Side-chain swaps in a nanobody designed against TusC

The binder covers a largely helical face of TusC, a sulfurtransferase complex subunit from Gammaproteobacteria, where acidic side chains lie beside aliphatic and aromatic ones. All structures and binding effects described here are computational predictions, and none is an experimental result.

Target sequence: MKSVLYLIRRPPNTLADETTDLMLVSGVFEQPTSVLFLDDGVYQLVGLENRQSSIKALPTYGISELHVAVESLDKRGLAPDAIDVDVHLTSPEGVRKLIATHDIVLND

Starting nanobody sequence: EVQLVESGGGLVQAGESLRLSCAASGSISNSLFVGWYRQPPGKQREGVAAILSNGRPHYAESVKGRFAISKANAKNTVYLQMNSLRPEDTAVYYCKVAYGFNPYWGQGTQVTVSS

Backbone model:
């Protein structure tokens, strides 16, 4: 079965909820799936207590490979301890490797 | 704790239809998703259809246009209407209902499609 990488670049919005639903569907159907939050997408990982979001449920439903681009956090002044979900802190080299090793790469 | 009981399986000929039911012992209206999975003989279990919390159904490519998932919240029941059945649809079919971090599975119901 082909592996899928979701690239999440957009901040929280109504379309982000639909994208999270697609990720949950991927996990429900047991497709090998990774998620990388980068650019403004890193804002989807903070303030989850103040939003109804399914991002915290992703690992329970088979999506345990969650990544955040460290460079995107640094550029935005976000500390890793502000992130409300368990994610891998991923270097620019790690980002390139993720993209290169997945069969399908989807952008939000 | 929620218990799920599947029913409606059986032996049918190719081209016929079956309707599977999954009765839940608790409310399904606030579930994160409800879904159907199947395990063909000698193969790994695979997803068939799901309804997410936004009410949208999703299907595996192999069943699109032939199968329809639905739910009746008032009856705490999930359905799978299976039309135009093929021998490759032969499997044990399982219902799954997920509440946040707690997914629940049914016991499975056998569907056998002969040519």
């Amino acid at each position: 079965m082909k592996s899928v990488l979701y690239l999440i670049r957009r901040p929280p919005n109504t379309l982000a909820d639909e994208t999270t639903d697609l990720m949950l569907v991927s996990g429900v159907f047991e497709q090998p799936t990774s998620v990388l939050f980068l650019d403004d997408g890193v804002y989807q990982l903070v303030g989850l207590e103040n939003r109804q979001s399914s991002i915290k449920a992703l690992p329970t439903y088979g999506i345990s490979e969650l990544h955040v681009a460290v460079e995107s956090l640094d550029k935005r002044g976000l500390a890793p301890d502000a992130i409300d979900v368990d994610v891998h802190l991923t270097s620019p080299e790690g980002v390139r490797k993720l993209i290169a090793t997945h069969d399908i790469v989807l952008n939000d | 704790e929620v218990q799920l009981v599947e029913s409606g399986g059986g032996l049918v000929q190719a081209g016929e239809s079956l309707r599977l039911s999954c009765a839940a012992s608790g409310s399904i209206s606030n579930s994160l998703f409800v879904g159907w999975y199947r395990q063909p003989p000698g193969k790994q279990r695979e997803g068939v259809a799901a309804i997410l919390s936004n009410g949208r159904p999703h299907y595996a490519e192999s069943v699109k246009g032939r199968f329809a998932i639905s739910k009746a919240n008032a009856k705490n029941t999930v359905y799978l209407q299976m039309n135009s059945l093929r021998p490759e649809d032969t499997a044990v079919y399982y219902c799954k209902v997920a509440y946040g971090f707690n997914p629940y599975w049914g016991q499975g119901t056998q569907v056998t499609v002969s040519s």

Residues are numbered sequentially along each chain, without an antibody numbering scheme. At the start, the binder's Leu32 and Phe33 (CDR1) and Ala98 and Pro103 (CDR3) gather around target Tyr61, while Phe33 and framework Tyr37 meet target Val28. In CDR2, Leu52 and His58 cover target Val25, Asn54 hydrogen-bonds to target Asp21, and Arg56 pairs with target Glu18. Every swap below is made in the binder.

Variant 1 swaps Phe101 to Tyr in CDR3 and is predicted to strengthen binding greatly. Both rings rest against target Lys56 and Ala57, but the tyrosine adds a hydrogen bond from its backbone to target Thr60. Elsewhere, binder Leu32 reaches Thr60 and the salt bridge to target Glu18 is lost. The new bond uses the main chain, so the hydroxyl's benefit may be indirect. This becomes the best design so far.

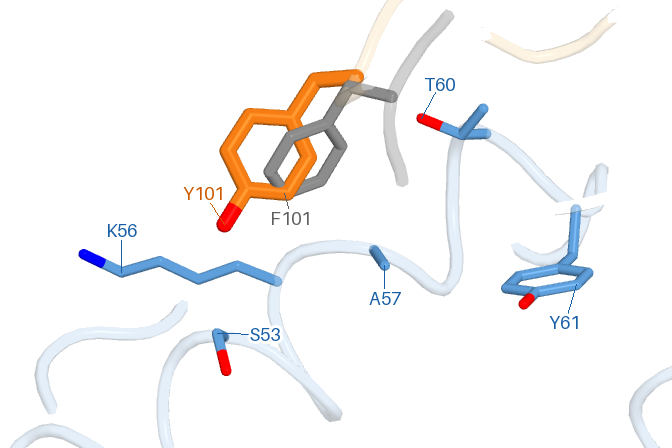
Phe101 to Tyr near target Lys56, Ala57 and Thr60, with the old side chain gray, the new one orange and target residues blue. Dashes in these pictures mark polar contacts in a single prediction; the discussion ignores those that don't recur across predictions.

Variant 2 combines His58 to Tyr in CDR2 with Gly100 to Leu, Tyr101 to Thr and Asn102 to Ser in CDR3, and it outperforms variant 1 in silico. Tyr58 keeps the histidine's contacts with target Val25 and Phe29 and adds Leu22, a nonpolar patch that plausibly suits the larger ring. Ser102 gains a backbone hydrogen bond to target Tyr61, while Leu100 and Thr101 only graze the surface. The binder shifts, bringing its Ala50 onto target Val28 and its Ala60 onto Phe29. No swap can be credited alone, and all four are carried forward.

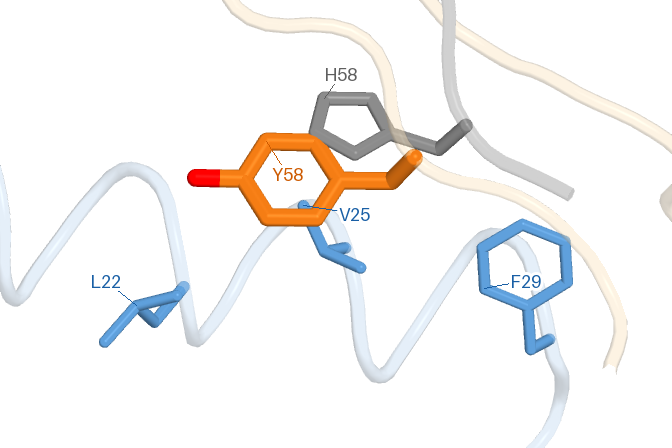
His58 to Tyr beside target Leu22, Val25 and Phe29.

Variant 3, with Leu32 to Gln, Leu52 to Ala, Arg56 to Phe and Pro103 to Glu, is far inferior by the score. It yields no reliable binding arrangement. Leu32 and Pro103 had lain against target Tyr61, and Leu52 against Asp21, Leu24 and Val25, so polar or smaller replacements probably remove too much nonpolar contact.

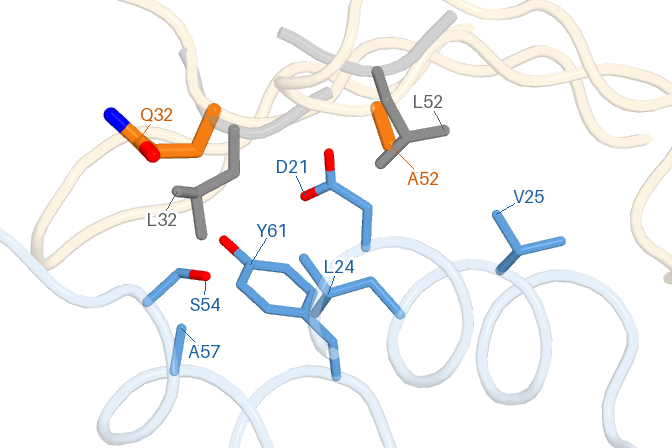
Leu32 to Gln and Leu52 to Ala, laid onto the earlier pose, near target Leu24, Val25 and Tyr61.

Variant 4 makes Phe33 to Tyr, Asn54 to Arg and Thr101 to Tyr, and it underperforms badly in silico. Where Asn54 only brushed target Asp21, Arg54 forms salt bridges with Asp17 and Asp21, and both new tyrosines hydrogen-bond with target Thr60. However, the binder moves, its Tyr37 and Ala50 lose their packing against target Val28, and Leu52 leaves Asp21. These losses may outweigh the new polar bonds.

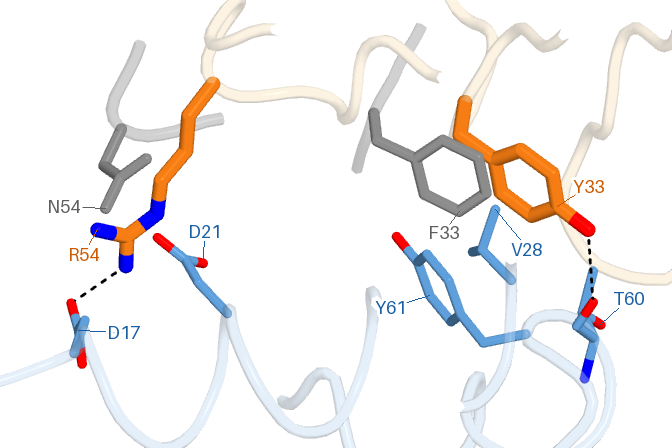
Phe33 to Tyr and Asn54 to Arg with target Asp17, Asp21, Val28, Thr60 and Tyr61.

In variant 5, Leu32 to Met, Ala50 to Phe and Asn54 to Phe are together predicted to weaken binding sharply. No dependable pose emerges. Ala50 already fits against target Val28, so a ring there may cause crowding, and Phe54 offers nothing to the charge of target Asp21. Methionine may also fit Tyr61 differently from leucine.

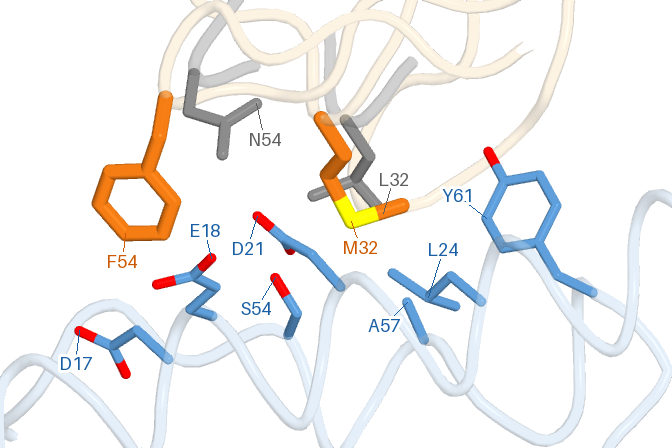
Leu32 to Met and Asn54 to Phe near target Asp17, Asp21 and Tyr61.

Variant 6 carries Leu52 to Lys, Ala98 to Trp, Leu100 to Trp and Thr101 to His, and it is level with variant 2 by the score. Lys52 trades contact with target Leu24 and Val25 for a salt bridge to Asp21. Trp98 spreads from target Tyr61 onto Val28 and Thr60, His101 hydrogen-bonds to Thr60, and Trp100 finds no lasting partner. Lost packing at binder positions 50, 58 and 60 may cancel these gains. Variant 2 remains the best design so far.

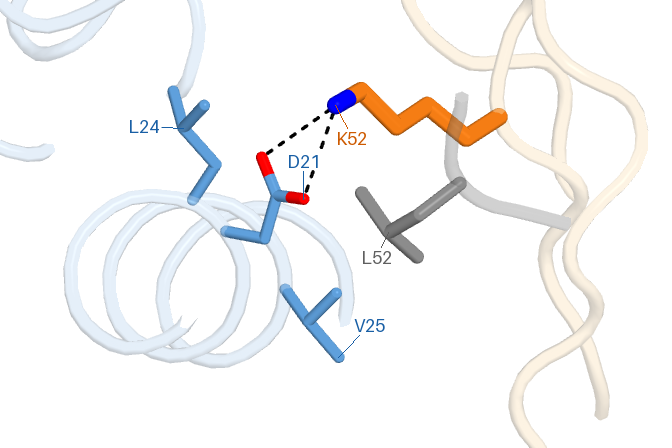
Leu52 to Lys beside target Asp21, Leu24 and Val25.

For variant 7, the swaps are Leu32 to Val, Leu52 to Arg and Tyr58 to Gln, and predicted binding weakens greatly. Val32 meets target Leu24 instead of Tyr61. Arg52 lies along target Asp21 without forming a salt bridge, and Gln58 retains only Phe29 of the patch the tyrosine covered. Thinner coverage of both nonpolar regions is a plausible cause.

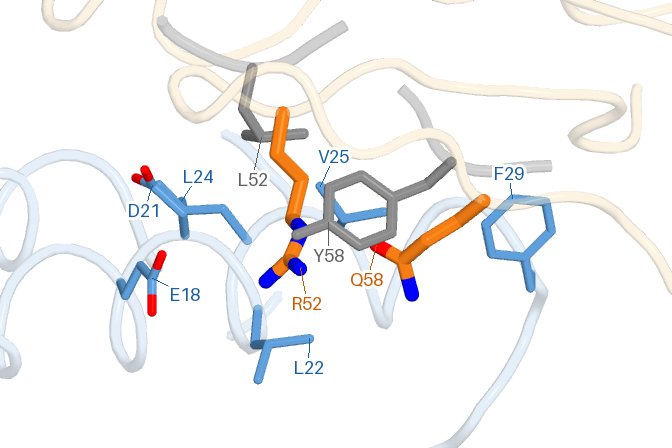
Leu52 to Arg and Tyr58 to Gln with target Asp21, Leu22, Val25 and Phe29.

Variant 8 introduces Tyr58 to Leu, Tyr99 to Trp and Ser102 to Trp, and it heavily underperforms in silico. The model cannot place it with confidence. Leucine may cover target Leu22, Val25 and Phe29 less well than a ring, and two bulky indoles could disturb the CDR3 backbone, which had bonded to target Tyr61 at both positions.

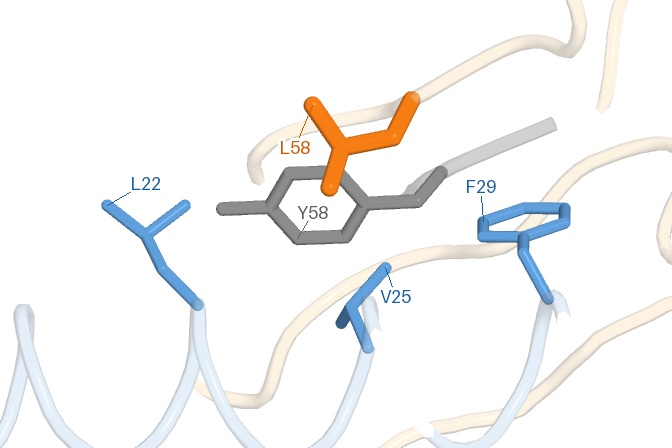
Tyr58 to Leu near target Leu22, Val25 and Phe29.

Variant 9, comprising Ser53 to Gly, Tyr59 to Lys, Leu100 to Tyr and Ser102 to Gly, is inferior by the score. The two CDR2 positions have little target contact before or after. Tyr100 settles against target Ala57, but Gly102 lacks the serine's backbone bond to Tyr61, perhaps because glycine loosens the loop. The binder also shifts and loses packing on target Val28, as in variant 4.

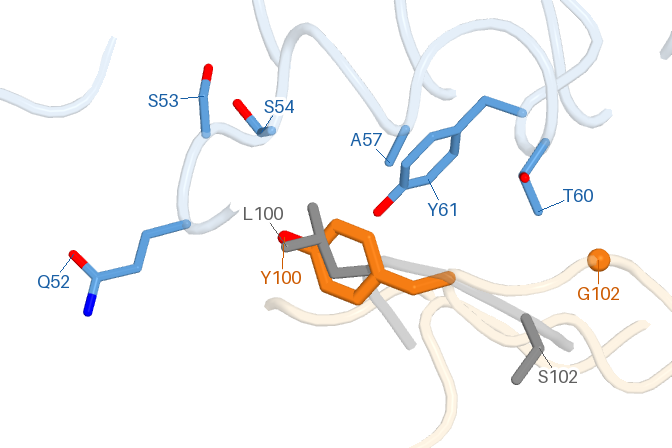
Leu100 to Tyr and Ser102 to Gly near target Ala57, Thr60 and Tyr61.

Variant 10 groups Ser53 to Gly, Arg56 to Ser, Tyr58 to Arg and Pro103 to Asn, and it is predicted to weaken binding substantially. Binder positions 53 and 56 were marginal contacts. Arg58 gains a salt bridge to target Asp21 but gives up Leu22, while Asn103 loses the proline's hold on Tyr61. The pose shifts, and the added charge pair apparently cannot offset the lost packing.

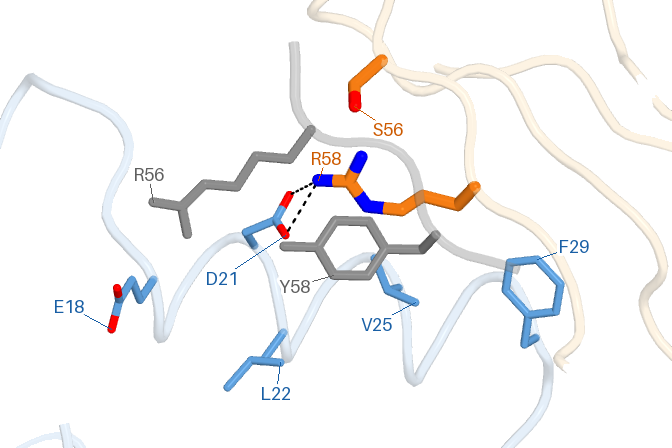
Tyr58 to Arg and Arg56 to Ser with target Glu18, Asp21, Leu22, Val25 and Phe29.

Variant 11 makes Phe33 to Tyr, Asn54 to Arg and Pro57 to Ala, and it outperforms variant 2 in silico. Tyr33 keeps target Val28 and Tyr61 and extends to Leu24. Arg54, unlike the asparagine, engages both Asp17 and Asp21 through salt bridges. Binder position 57 has no stable target contact with either side chain. Variant 4 shared the first two swaps, but here the pose holds, suggesting that Tyr101 was unhelpful in that setting, that Ala57 helps CDR2 settle, or both. This is now the best design so far.

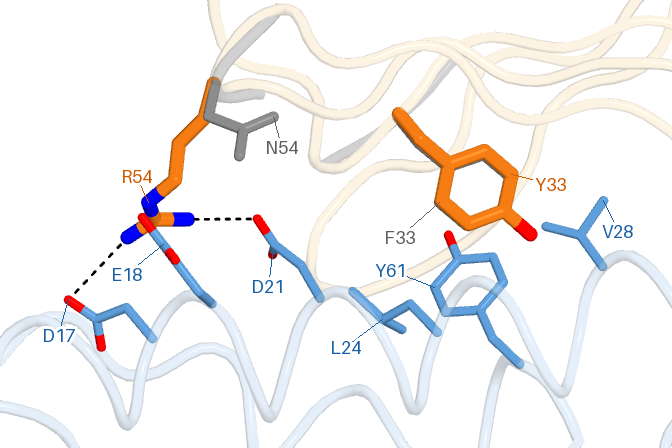
Phe33 to Tyr and Asn54 to Arg with target Asp17, Asp21, Leu24, Val28 and Tyr61.

With Ser53 to Pro, Arg56 to Lys, Tyr99 to Gly and Leu100 to Pro, variant 12 is far inferior by the score. Its placement on the target is uncertain. Of the replaced residues, only Tyr99 made a firm contact, through its backbone to target Tyr61. Two prolines and a glycine may well reshape the loops.

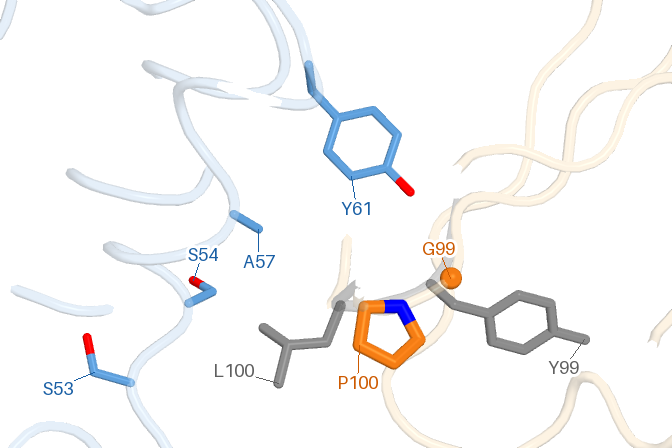
Leu100 to Pro and Tyr99 to Gly, laid onto the earlier pose, near target Ala57 and Tyr61.

Variant 13 brings together Leu52 to His, Tyr58 to Phe and Ala98 to Phe, and it strongly underperforms in silico. His52 hydrogen-bonds to target Asp21 but leaves Val25, and Phe58 no longer reaches Leu22. Phe98 adds contact with target Val28, yet binder Lys96 and Tyr99 lose their contacts with Tyr61, possibly displaced by the ring.

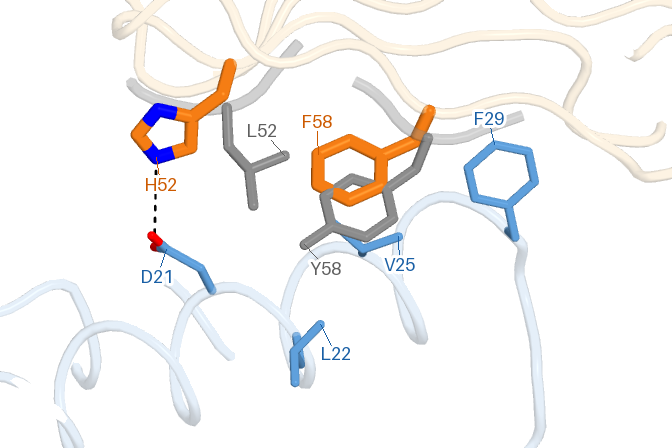
Tyr58 to Phe and Leu52 to His beside target Asp21, Leu22, Val25 and Phe29.

Variant 14 alters CDR3 through Tyr99 to Met, Leu100 to Val and Pro103 to Asn, and it is predicted to weaken binding markedly. All three positions lose touch with target Tyr61 and merely skim Thr60. The binder shifts and its Tyr58 leaves target Leu22, which suggests that CDR3 helps position the rest of the interface.

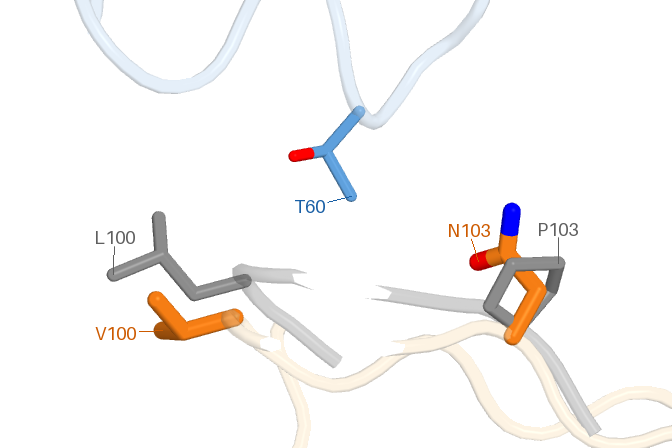
Leu100 to Val and Pro103 to Asn near target Thr60, with the old binder laid onto the new pose.

Variant 15 swaps only Arg54 to Tyr and is far inferior by the score. The salt bridges to target Asp17 and Asp21 disappear, leaving a neutral ring in faint contact with Asp21. This single swap supports the inference that the acidic pair favors a long, positively charged partner.

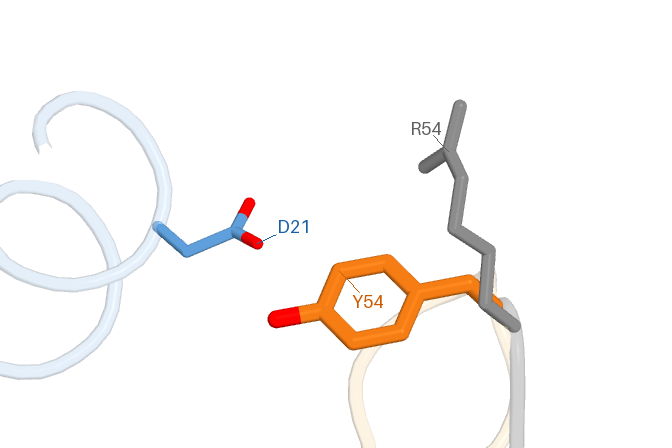
Arg54 to Tyr near target Asp21, with the old binder laid onto the new pose.

In variant 16, Lys96 to Tyr, Leu100 to Asn and Ser102 to Asn greatly weaken predicted binding. No trustworthy complex results. Lys96 had lain against target Tyr61 and Ser102 had bonded to it, while Leu100 touched it lightly. The surroundings of that ring may be disrupted, although the responsible swap is unclear.

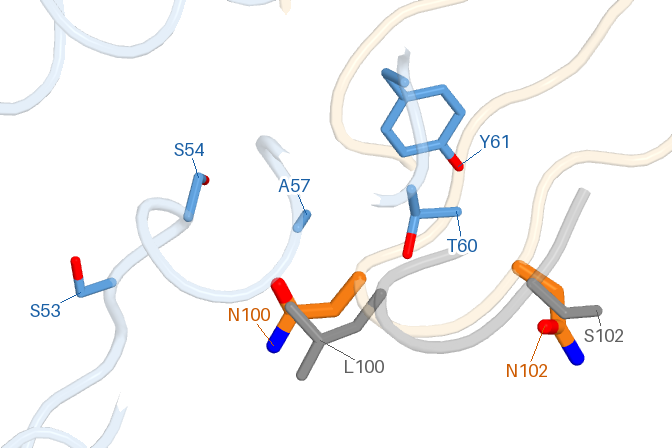
Leu100 to Asn and Ser102 to Asn near target Ala57, Thr60 and Tyr61.

Variant 17, with Leu52 to Thr, Tyr99 to Phe, Leu100 to Ile and Ser102 to Asn, performs about as well as variant 11 in silico. Thr52 keeps target Asp21 but loses Val25, while Ile100 gains Lys56. Phe99 and Asn102 preserve both backbone bonds to target Tyr61, so Asn102 is tolerable, at least in this company. The swaps are not retained.

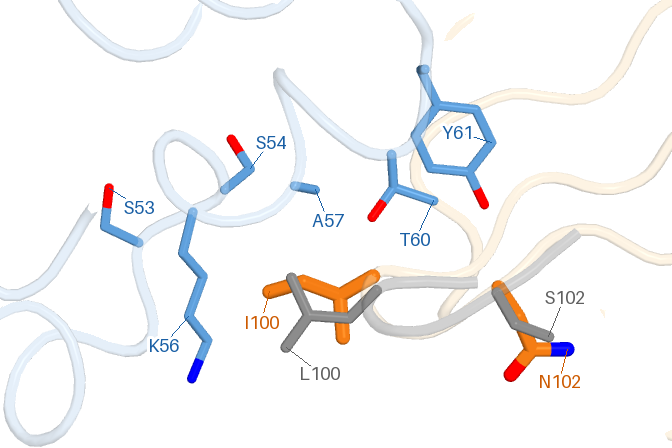
Leu100 to Ile and Ser102 to Asn near target Lys56 and Tyr61.

Variant 18 makes Tyr99 to Phe alone and leaves predicted binding essentially unchanged. The hydrogen bond to target Tyr61 comes from the backbone and survives, so the hydroxyl appears dispensable. Binder Leu32 picks up target Leu24 without evident benefit, and Tyr99 stays.

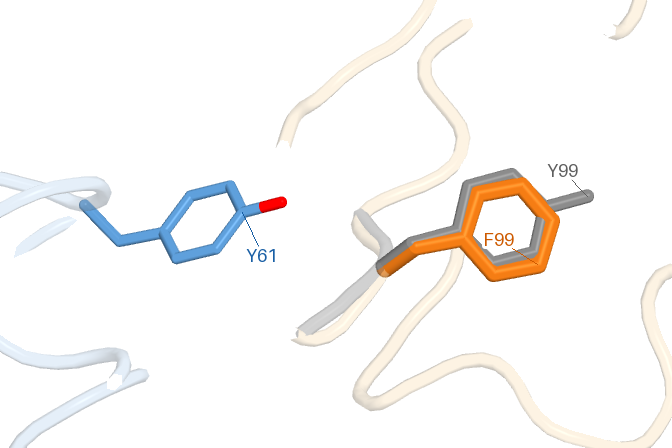
Tyr99 to Phe beside target Tyr61.

Variant 19 combines Tyr59 to Ile, Leu100 to Val and Pro103 to Val, and it underperforms by a wide margin in silico. Position 59 still only brushes target Phe29. Val100 gains a backbone bond to target Thr60, but Val103 loses the proline's contact with Tyr61. The binder shifts, probably at a cost, as its Ala50 leaves target Val28 and its Tyr58 leaves Leu22.

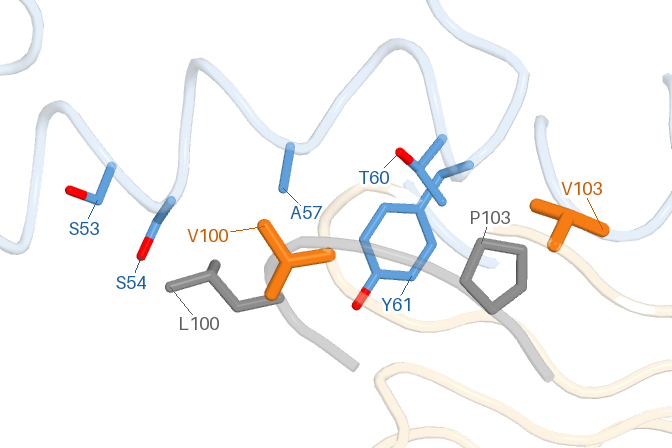
Leu100 to Val and Pro103 to Val near target Thr60 and Tyr61.

The best design overall is variant 11, which has a confidently modelled interface and is far superior to the start by the score. Its net changes are Phe33 to Tyr, Asn54 to Arg, Pro57 to Ala, His58 to Tyr, Gly100 to Leu, Phe101 to Thr and Asn102 to Ser.

Final nanobody sequence: EVQLVESGGGLVQAGESLRLSCAASGSISNSLYVGWYRQPPGKQREGVAAILSRGRAYYAESVKGRFAISKANAKNTVYLQMNSLRPEDTAVYYCKVAYLTSPYWGQGTQVTVSS

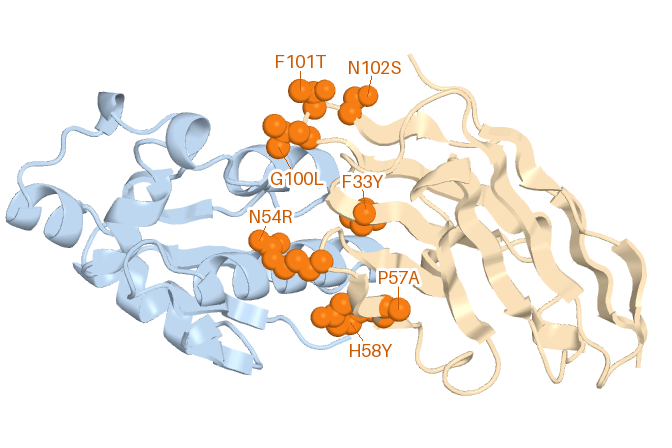
The final complex, with the target pale blue, the binder pale orange and side chains that differ from the start as orange spheres.

The predictions favor a binder that engages three regions of TusC together. The acidic Asp17 and Asp21 are best met by arginine at binder position 54. The target's nonpolar patch of Leu22, Leu24, Val25, Val28 and Phe29 suits tyrosines at binder positions 33, 37 and 58, small alanines at 50 and 60, and leucine at 52, although lysine or threonine there is tolerated in some combinations. Target Tyr61 is best enclosed by binder Leu32, Tyr33, Lys96, Ala98 and Pro103, with backbone hydrogen bonds from positions 99 and 102, and either tyrosine or phenylalanine serves at 99.

The predictions disfavor trading Arg54 for a neutral ring. Every variant that replaces Leu32, Tyr58 or Pro103 also fares much worse, though always alongside other swaps, and new glycines or prolines in the loops likewise accompany losses. Extra polar bonds do not appear to pay when they come with a shift that strips binder Ala50 from target Val28.